# Changing a minibinder against the Micromonospora anti-sigma factor antagonist

The target is the anti-sigma factor antagonist from Micromonospora.

Target sequence: MIPIPTWQHHVRVEHDRSVLTLSGEIDVNAAARLLDLLTATINTAELVEVDVHAVEFIDSTVISALITARNTATAVGRRLVLVNATGRVRRILQITGVLDSLLPGSS

Starting binder: PSEEEREERRRRIAAGIAYDIRKLARALKKAKSPKEKDDIAEDILAYLPRLPPEEREEMIRELEEDPELVEAFRRYRERKRRQ

Predicted starting complex, target first:
Amino acid sequence: MIPIPTWQHHVRVEHDRSVLTLSGEIDVNAAARLLDLLTATINTAELVEVDVHAVEFIDSTVISALITARNTATAVGRRLVLVNATGRVRRILQITGVLDSLLPGSS
Amino acid sequence: PSEEEREERRRRIAAGIAYDIRKLARALKKAKSPKEKDDIAEDILAYLPRLPPEEREEMIRELEEDPELVEAFRRYRERKRRQ
Repeated sequence: MIPIPTWQHHVRVEHDRSVLTLSGEIDVNAAARLLDLLTATINTAELVEVDVHAVEFIDSTVISALITARNTATAVGRRLVLVNATGRVRRILQITGVLDSLLPGSS
Repeated sequence: PSEEEREERRRRIAAGIAYDIRKLARALKKAKSPKEKDDIAEDILAYLPRLPPEEREEMIRELEEDPELVEAFRRYRERKRRQ
């Protein structure tokens, strides 16, 4: 049985940035599609903000997609950052050691 | 993709989830507050079902070999019942 998708996305293109809002539970089944989405969004603005305030779950495959997309943006002179990471999402990003590399800046 | 390629992909994905669970387990033991320990315990319980059944059983056995983790999960379940 193929499950109904447990996550959603919305892209808002603004003057100087694009905001990609993600929600729900994002796991291995979504990783390839998420990477394609992130890559496409990089082409819409010099800054992409990936807003995860409504994301309830990510795993290492999704984290890898985020890092790959950030590196892709950097390679073309653009930026991709994560915003509004809280709860479980923030904890796994901290524990795996990648939170600082995805934030808009270091604290 | 061939069936062999799909199976190898599934194995790599399961290994990634197991890696995440092990990282969470180490962080649980280092956590300083009961609330942080409970939050991480709940996270581990959310990750376990993402493993295929065989790998999940192996992971549970691995976690149960650590008395500190066993006690942490016991406290978490007790506290959750009171809420």

All structures and binding effects here are computed, and only experiments could confirm them.

## Round 1: L24Y and Y47F

Together, L24Y and Y47F reduce predicted binding. In the starting binder, L24 on helix 1 rests against target I92, while Y47 on helix 2 lies against target F57, D59 and I92 and hydrogen-bonds to the I58 backbone. The variant cannot be placed reliably on the target. Tyrosine may be too bulky at 24, or the lost hydroxyl at 47 may matter, but this pair cannot separate the two. The starting design remains the baseline.

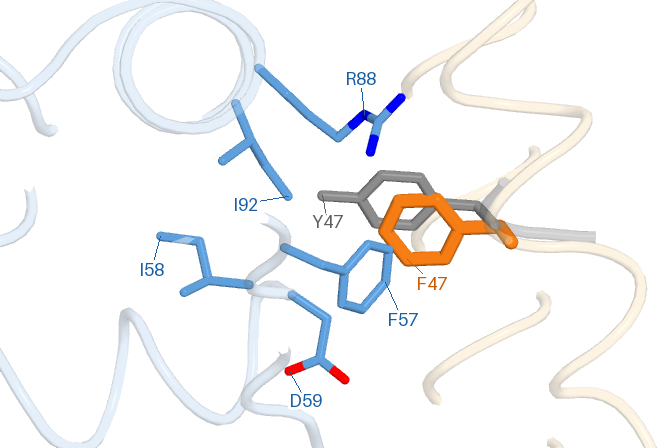
Y47F near target F57, I58, D59, R88 and I92, with the old side chain gray, the new one orange and target residues blue. The close-ups each come from a single predicted structure, whose polar contacts are dashed; the discussion ignores those that don't recur across predictions.

## Round 2: I17N

With I17N, the binder is predicted to bind much more tightly. The isoleucine on helix 1 only grazes target D59. Asparagine instead hydrogen-bonds with target S60, involving the serine's side chain and backbone as well as its own backbone. A small amide probably suits this polar patch better than a hydrocarbon does.

Elsewhere, binder L24 and I40 gain contact with target I95, binder D20 trades target I92 for T96, and binder Y47 loses its bond to target I58. I17N joins the baseline.

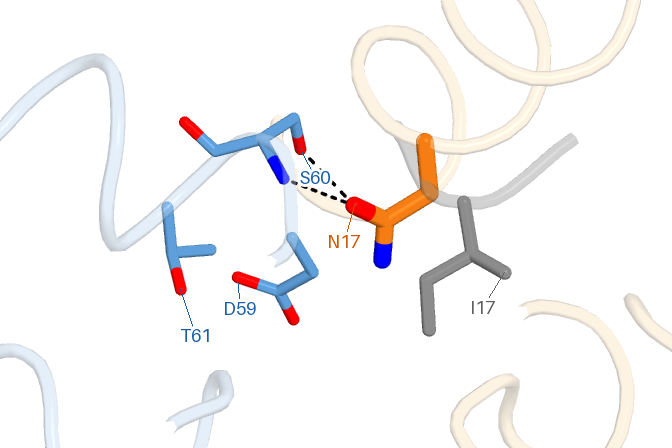
I17N beside target D59, S60 and T61.

## Round 3: G16A

G16A is predicted to destabilize the complex strongly. This helix 1 glycine just brushes target S60, and the alanine version has no dependable bound structure. There may be no room for even a methyl group where the helix passes the serine, so glycine stays.

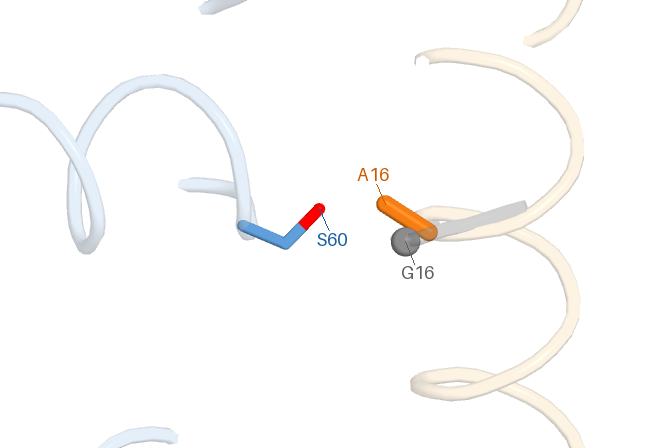
G16A next to target S60.

## Round 4: D39P

Predicted binding falls sharply with D39P. The aspartate on helix 2 forms a salt bridge with target R91. Proline still touches that arginine but cannot pair with its charge, and it may also strain the helix. Among other shifts, binder K23 gains contact with target I95, while binder I40 and A46 lose target I95 and R88, respectively. The change is dropped.

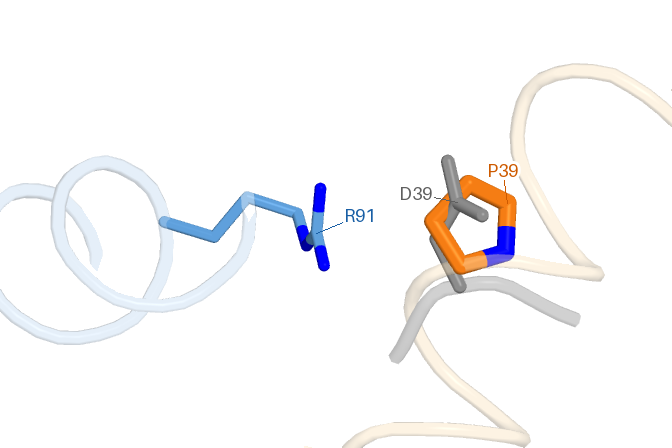
D39P with target R91.

## Round 5: A15G

The A15G variant is predicted to bind more weakly. Neither residue at this helix 1 position keeps a consistent contact with the target, yet the binder shifts. Its E8 and R11 reach target S64 and S60, its I13 leaves target V28 and T61, and its N17 backbone loses the bond to target S60. Glycine's flexibility may loosen the helix, an indirect effect. Alanine is retained.

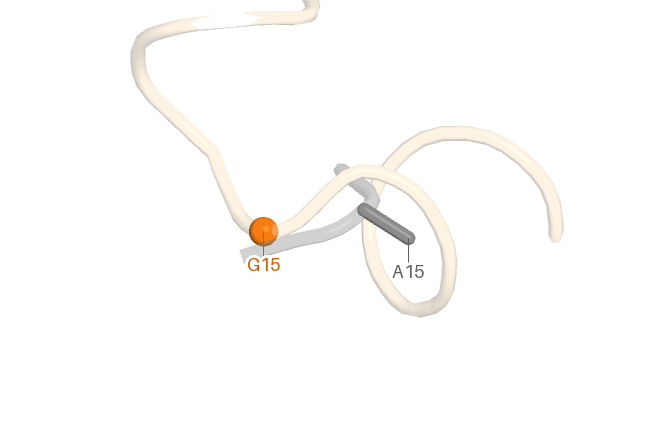
A15G, with no target residue near enough to draw.

## Round 6: D39P and A46R

Combining D39P with A46R greatly reduces predicted binding. In the baseline, these helix 2 positions meet target R91 and R88, respectively; the variant gives no trustworthy arrangement to compare. D39P is damaging enough alone to account for the result, so little can be inferred about A46R. The pair is set aside.

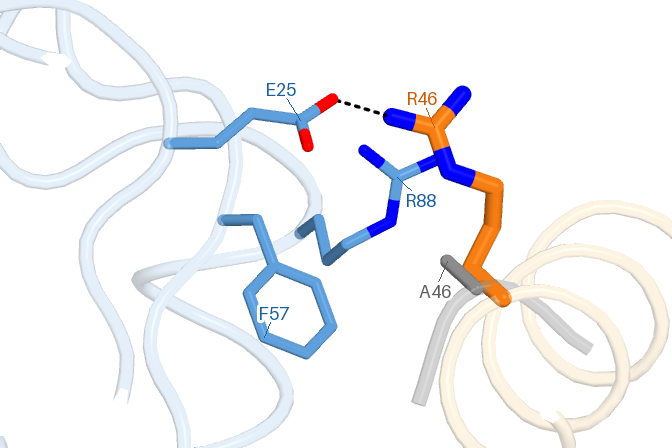
A46R among target E25, F57 and R88.

## Round 7: D43S

D43S is predicted to make binding much weaker. From helix 2, D43 forms salt bridges with target R88 and R91. Serine is shorter and neutral, so it probably cannot hold these arginines, although the variant's placement is too uncertain to show this. The baseline keeps D43.

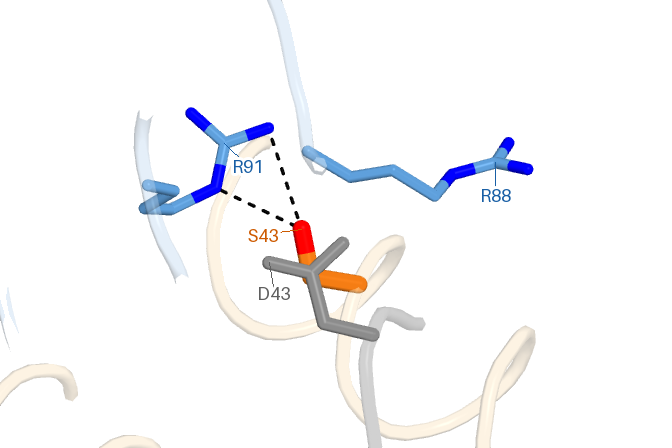
D43S facing target R88 and R91.

## Round 8: N17H and Y19W

N17H with Y19W is predicted to destabilize the complex considerably. Histidine touches and hydrogen-bonds to target D59, but gives up the asparagine's network with target S60. Binder I13, D20 and L24 also lose their contacts with target T61, T96 and I95, respectively. Position 19, also on helix 1, has no lasting target contact as either aromatic residue. That makes N17H the likelier cause, though it is not isolated, and neither change is kept.

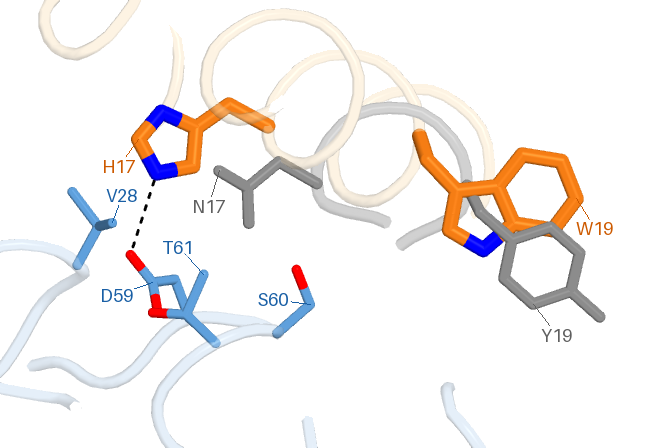
N17H and Y19W with target V28, D59, S60 and T61.

## Round 9: R50N

A large drop in predicted binding follows R50N. The arginine on helix 2 forms salt bridges with target loop residues E25 and D27 and leans on target F57. No reliable complex emerges with asparagine, which presumably lacks both the reach and the charge for this acidic patch. R50 stays.

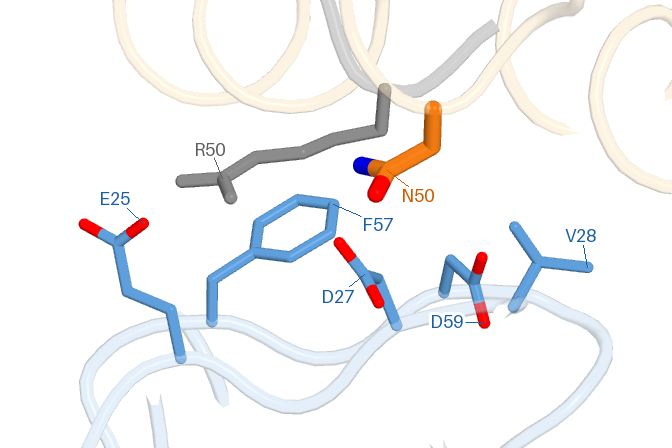
R50N near target E25, D27, F57 and D59.

## Round 10: Y47A

Y47A leaves predicted binding far lower. In the current baseline, the tyrosine covers target F57 and D59 and hydrogen-bonds to the target S60 backbone. The alanine variant has no well-defined binding mode, probably because removing the ring leaves a gap against this loop. It is discarded.

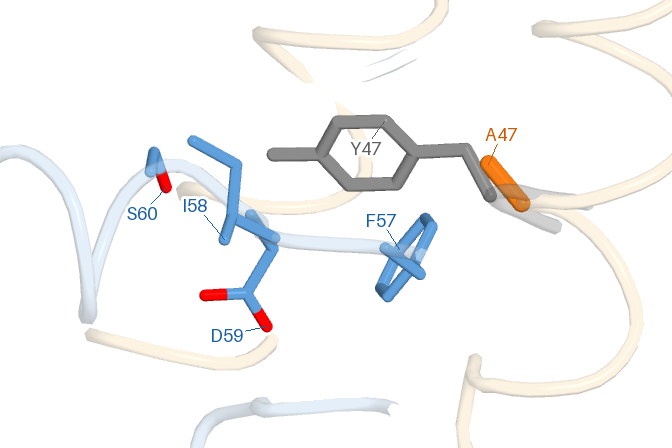
Y47A beside target F57, I58, D59 and S60.

## Round 11: K23T

The binder is predicted to bind much more weakly with K23T. The helix 1 lysine lies against target T96, whereas threonine only skims target I95. Farther along, binder I13 loses target T61, and binder N17 loses part of its bonding to target S60. A short, branched side chain may both fall short of the target and alter how the helix sits. Lysine remains.

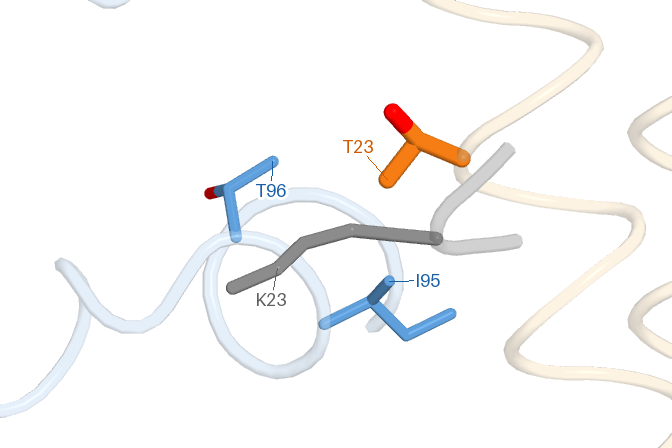
K23T with target I95 and T96.

## Round 12: A46R

On its own, A46R improves predicted binding. Alanine touches only target R88; arginine keeps that contact, reaches target F57 and forms a salt bridge with target E25. It also brings a positive charge close to target R88, a cost perhaps offset by a new salt bridge between that residue and binder E42.

Binder N17 and K23 gain hydrogen bonds to target D59 and the T96 backbone, respectively. A46R enters the baseline, and the result points to proline as the likely problem in round 6.

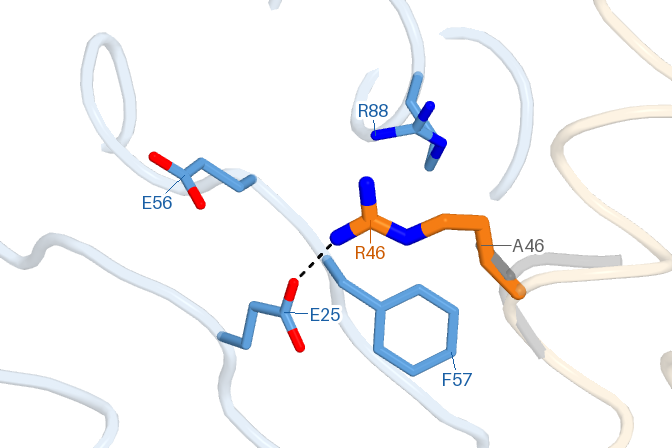
A46R alongside target E25, E56, F57 and R88.

## Round 13: Y47P

Y47P reduces predicted binding severely. The tyrosine now contacts target F57, D59 and I92 and bonds to the S60 backbone, while the proline variant cannot be positioned with confidence. As with alanine, the missing ring is a plausible cause, and proline may distort helix 2 as well. The baseline stands.

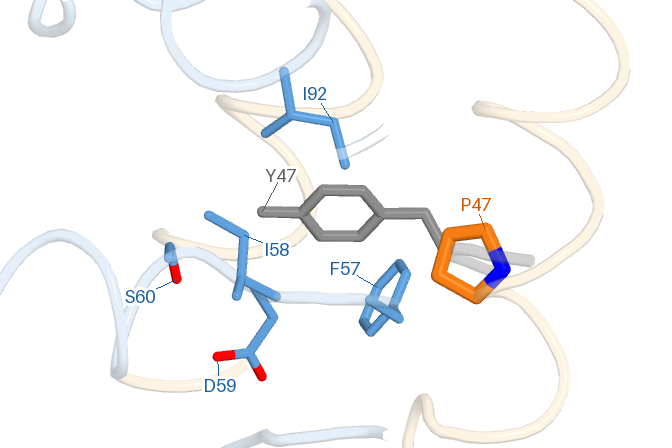
Y47P laid onto the earlier design's pose, with target F57, I58, D59, S60 and I92.

## Round 14: D39Q

D39Q is predicted to destabilize the complex markedly. Glutamine is polar and comfortable in helices, but cannot reproduce the salt bridge to target R91, and the variant's bound structure is uncertain. Taken with D39P, this suggests that the negative charge matters beyond any effect on helix shape. D39 is retained.

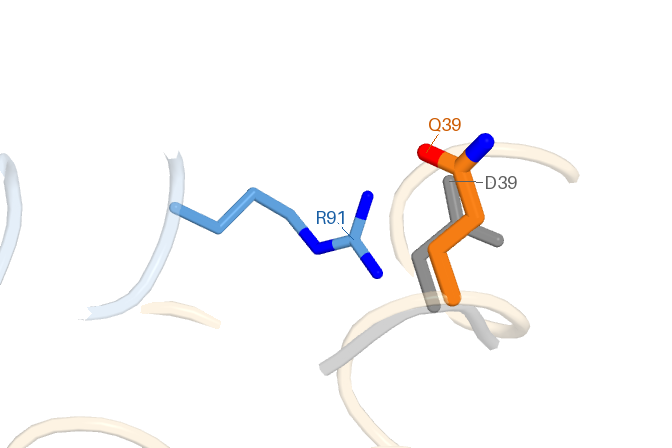
D39Q opposite target R91.

## Round 15: E42D and Y47F

E42D and Y47F together are predicted to stabilize the complex. On helix 2, the shorter acid preserves the salt bridge to target R88. Phenylalanine keeps the ring contacts with target F57, D59 and I92 but loses the bond to the S60 backbone. Binder D43 also loses its packing against target R88, though their salt bridge persists.

These contacts do not explain the gain, and neither change can be credited alone. They do suggest that the hydroxyl at 47 is dispensable here, which casts suspicion on L24Y in round 1, although that baseline differs. Both changes are carried forward.

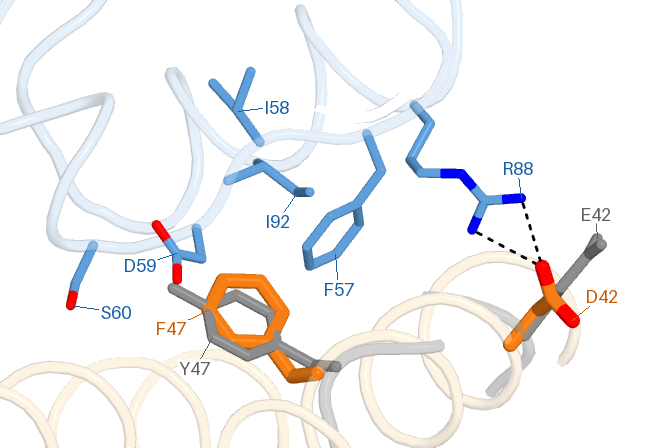
Y47F and E42D with target F57, D59, S60, R88 and I92.

## Round 16: R9W

Predicted binding is greatly reduced by R9W. The arginine, early in helix 1, has no persistent target contact. Tryptophan reaches target S64, and binder D20 gains a hydrogen bond to target S60, so the contacts leave the loss unexplained. The change is not kept.

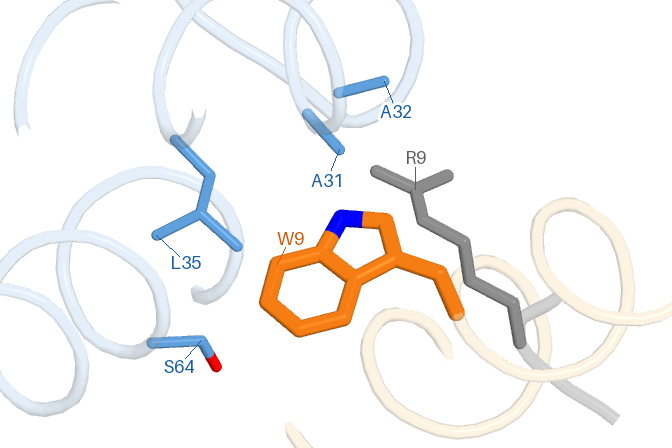
R9W with the old binder laid onto the new pose, near target A31, A32, L35 and S64.

## The design with I17N, E42D, A46R and Y47F

The best design overall is the baseline from round 15. It is predicted to bind much more tightly than the starting binder, and its interface is modelled with confidence.

Final binder: PSEEEREERRRRIAAGNAYDIRKLARALKKAKSPKEKDDIADDILRFLPRLPPEEREEMIRELEEDPELVEAFRRYRERKRRQ

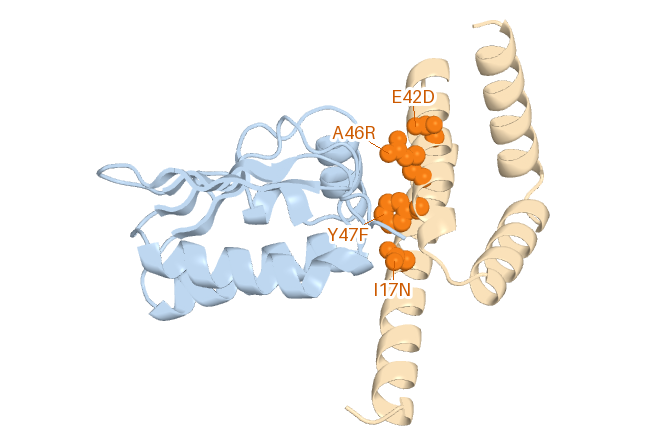
The whole final complex, with the target pale blue, the binder pale orange and side chains that differ from the start as orange spheres.

## What this target wants from a binder

On helix 1, the predictions favor asparagine at 17 for hydrogen bonding to target D59 and S60, with glycine beside it at 16. Nonpolar side chains flank this polar spot: binder I13 meets target V28 and T61, while binder L24 and A27, joined by I40 from helix 2, gather around target I95. A long lysine at 23 reaches target T96.

On helix 2, they favor matching charges on either side of an aromatic ring. Acids at binder 39, 42 and 43 engage the target's R88 and R91 patch, and arginines at 46 and 50 engage its E25 and D27 patch. Between them, the ring at 47 covers target F57, D59 and I92 and appears not to need a hydroxyl.

The predictions argue against neutralizing binder 39, 43 or 50, removing the ring at 47, enlarging 16, shortening 23 or putting proline at the helix 2 contacts. They also disfavor glycine at 15 and tryptophan at 9, so even positions outside the interface need care.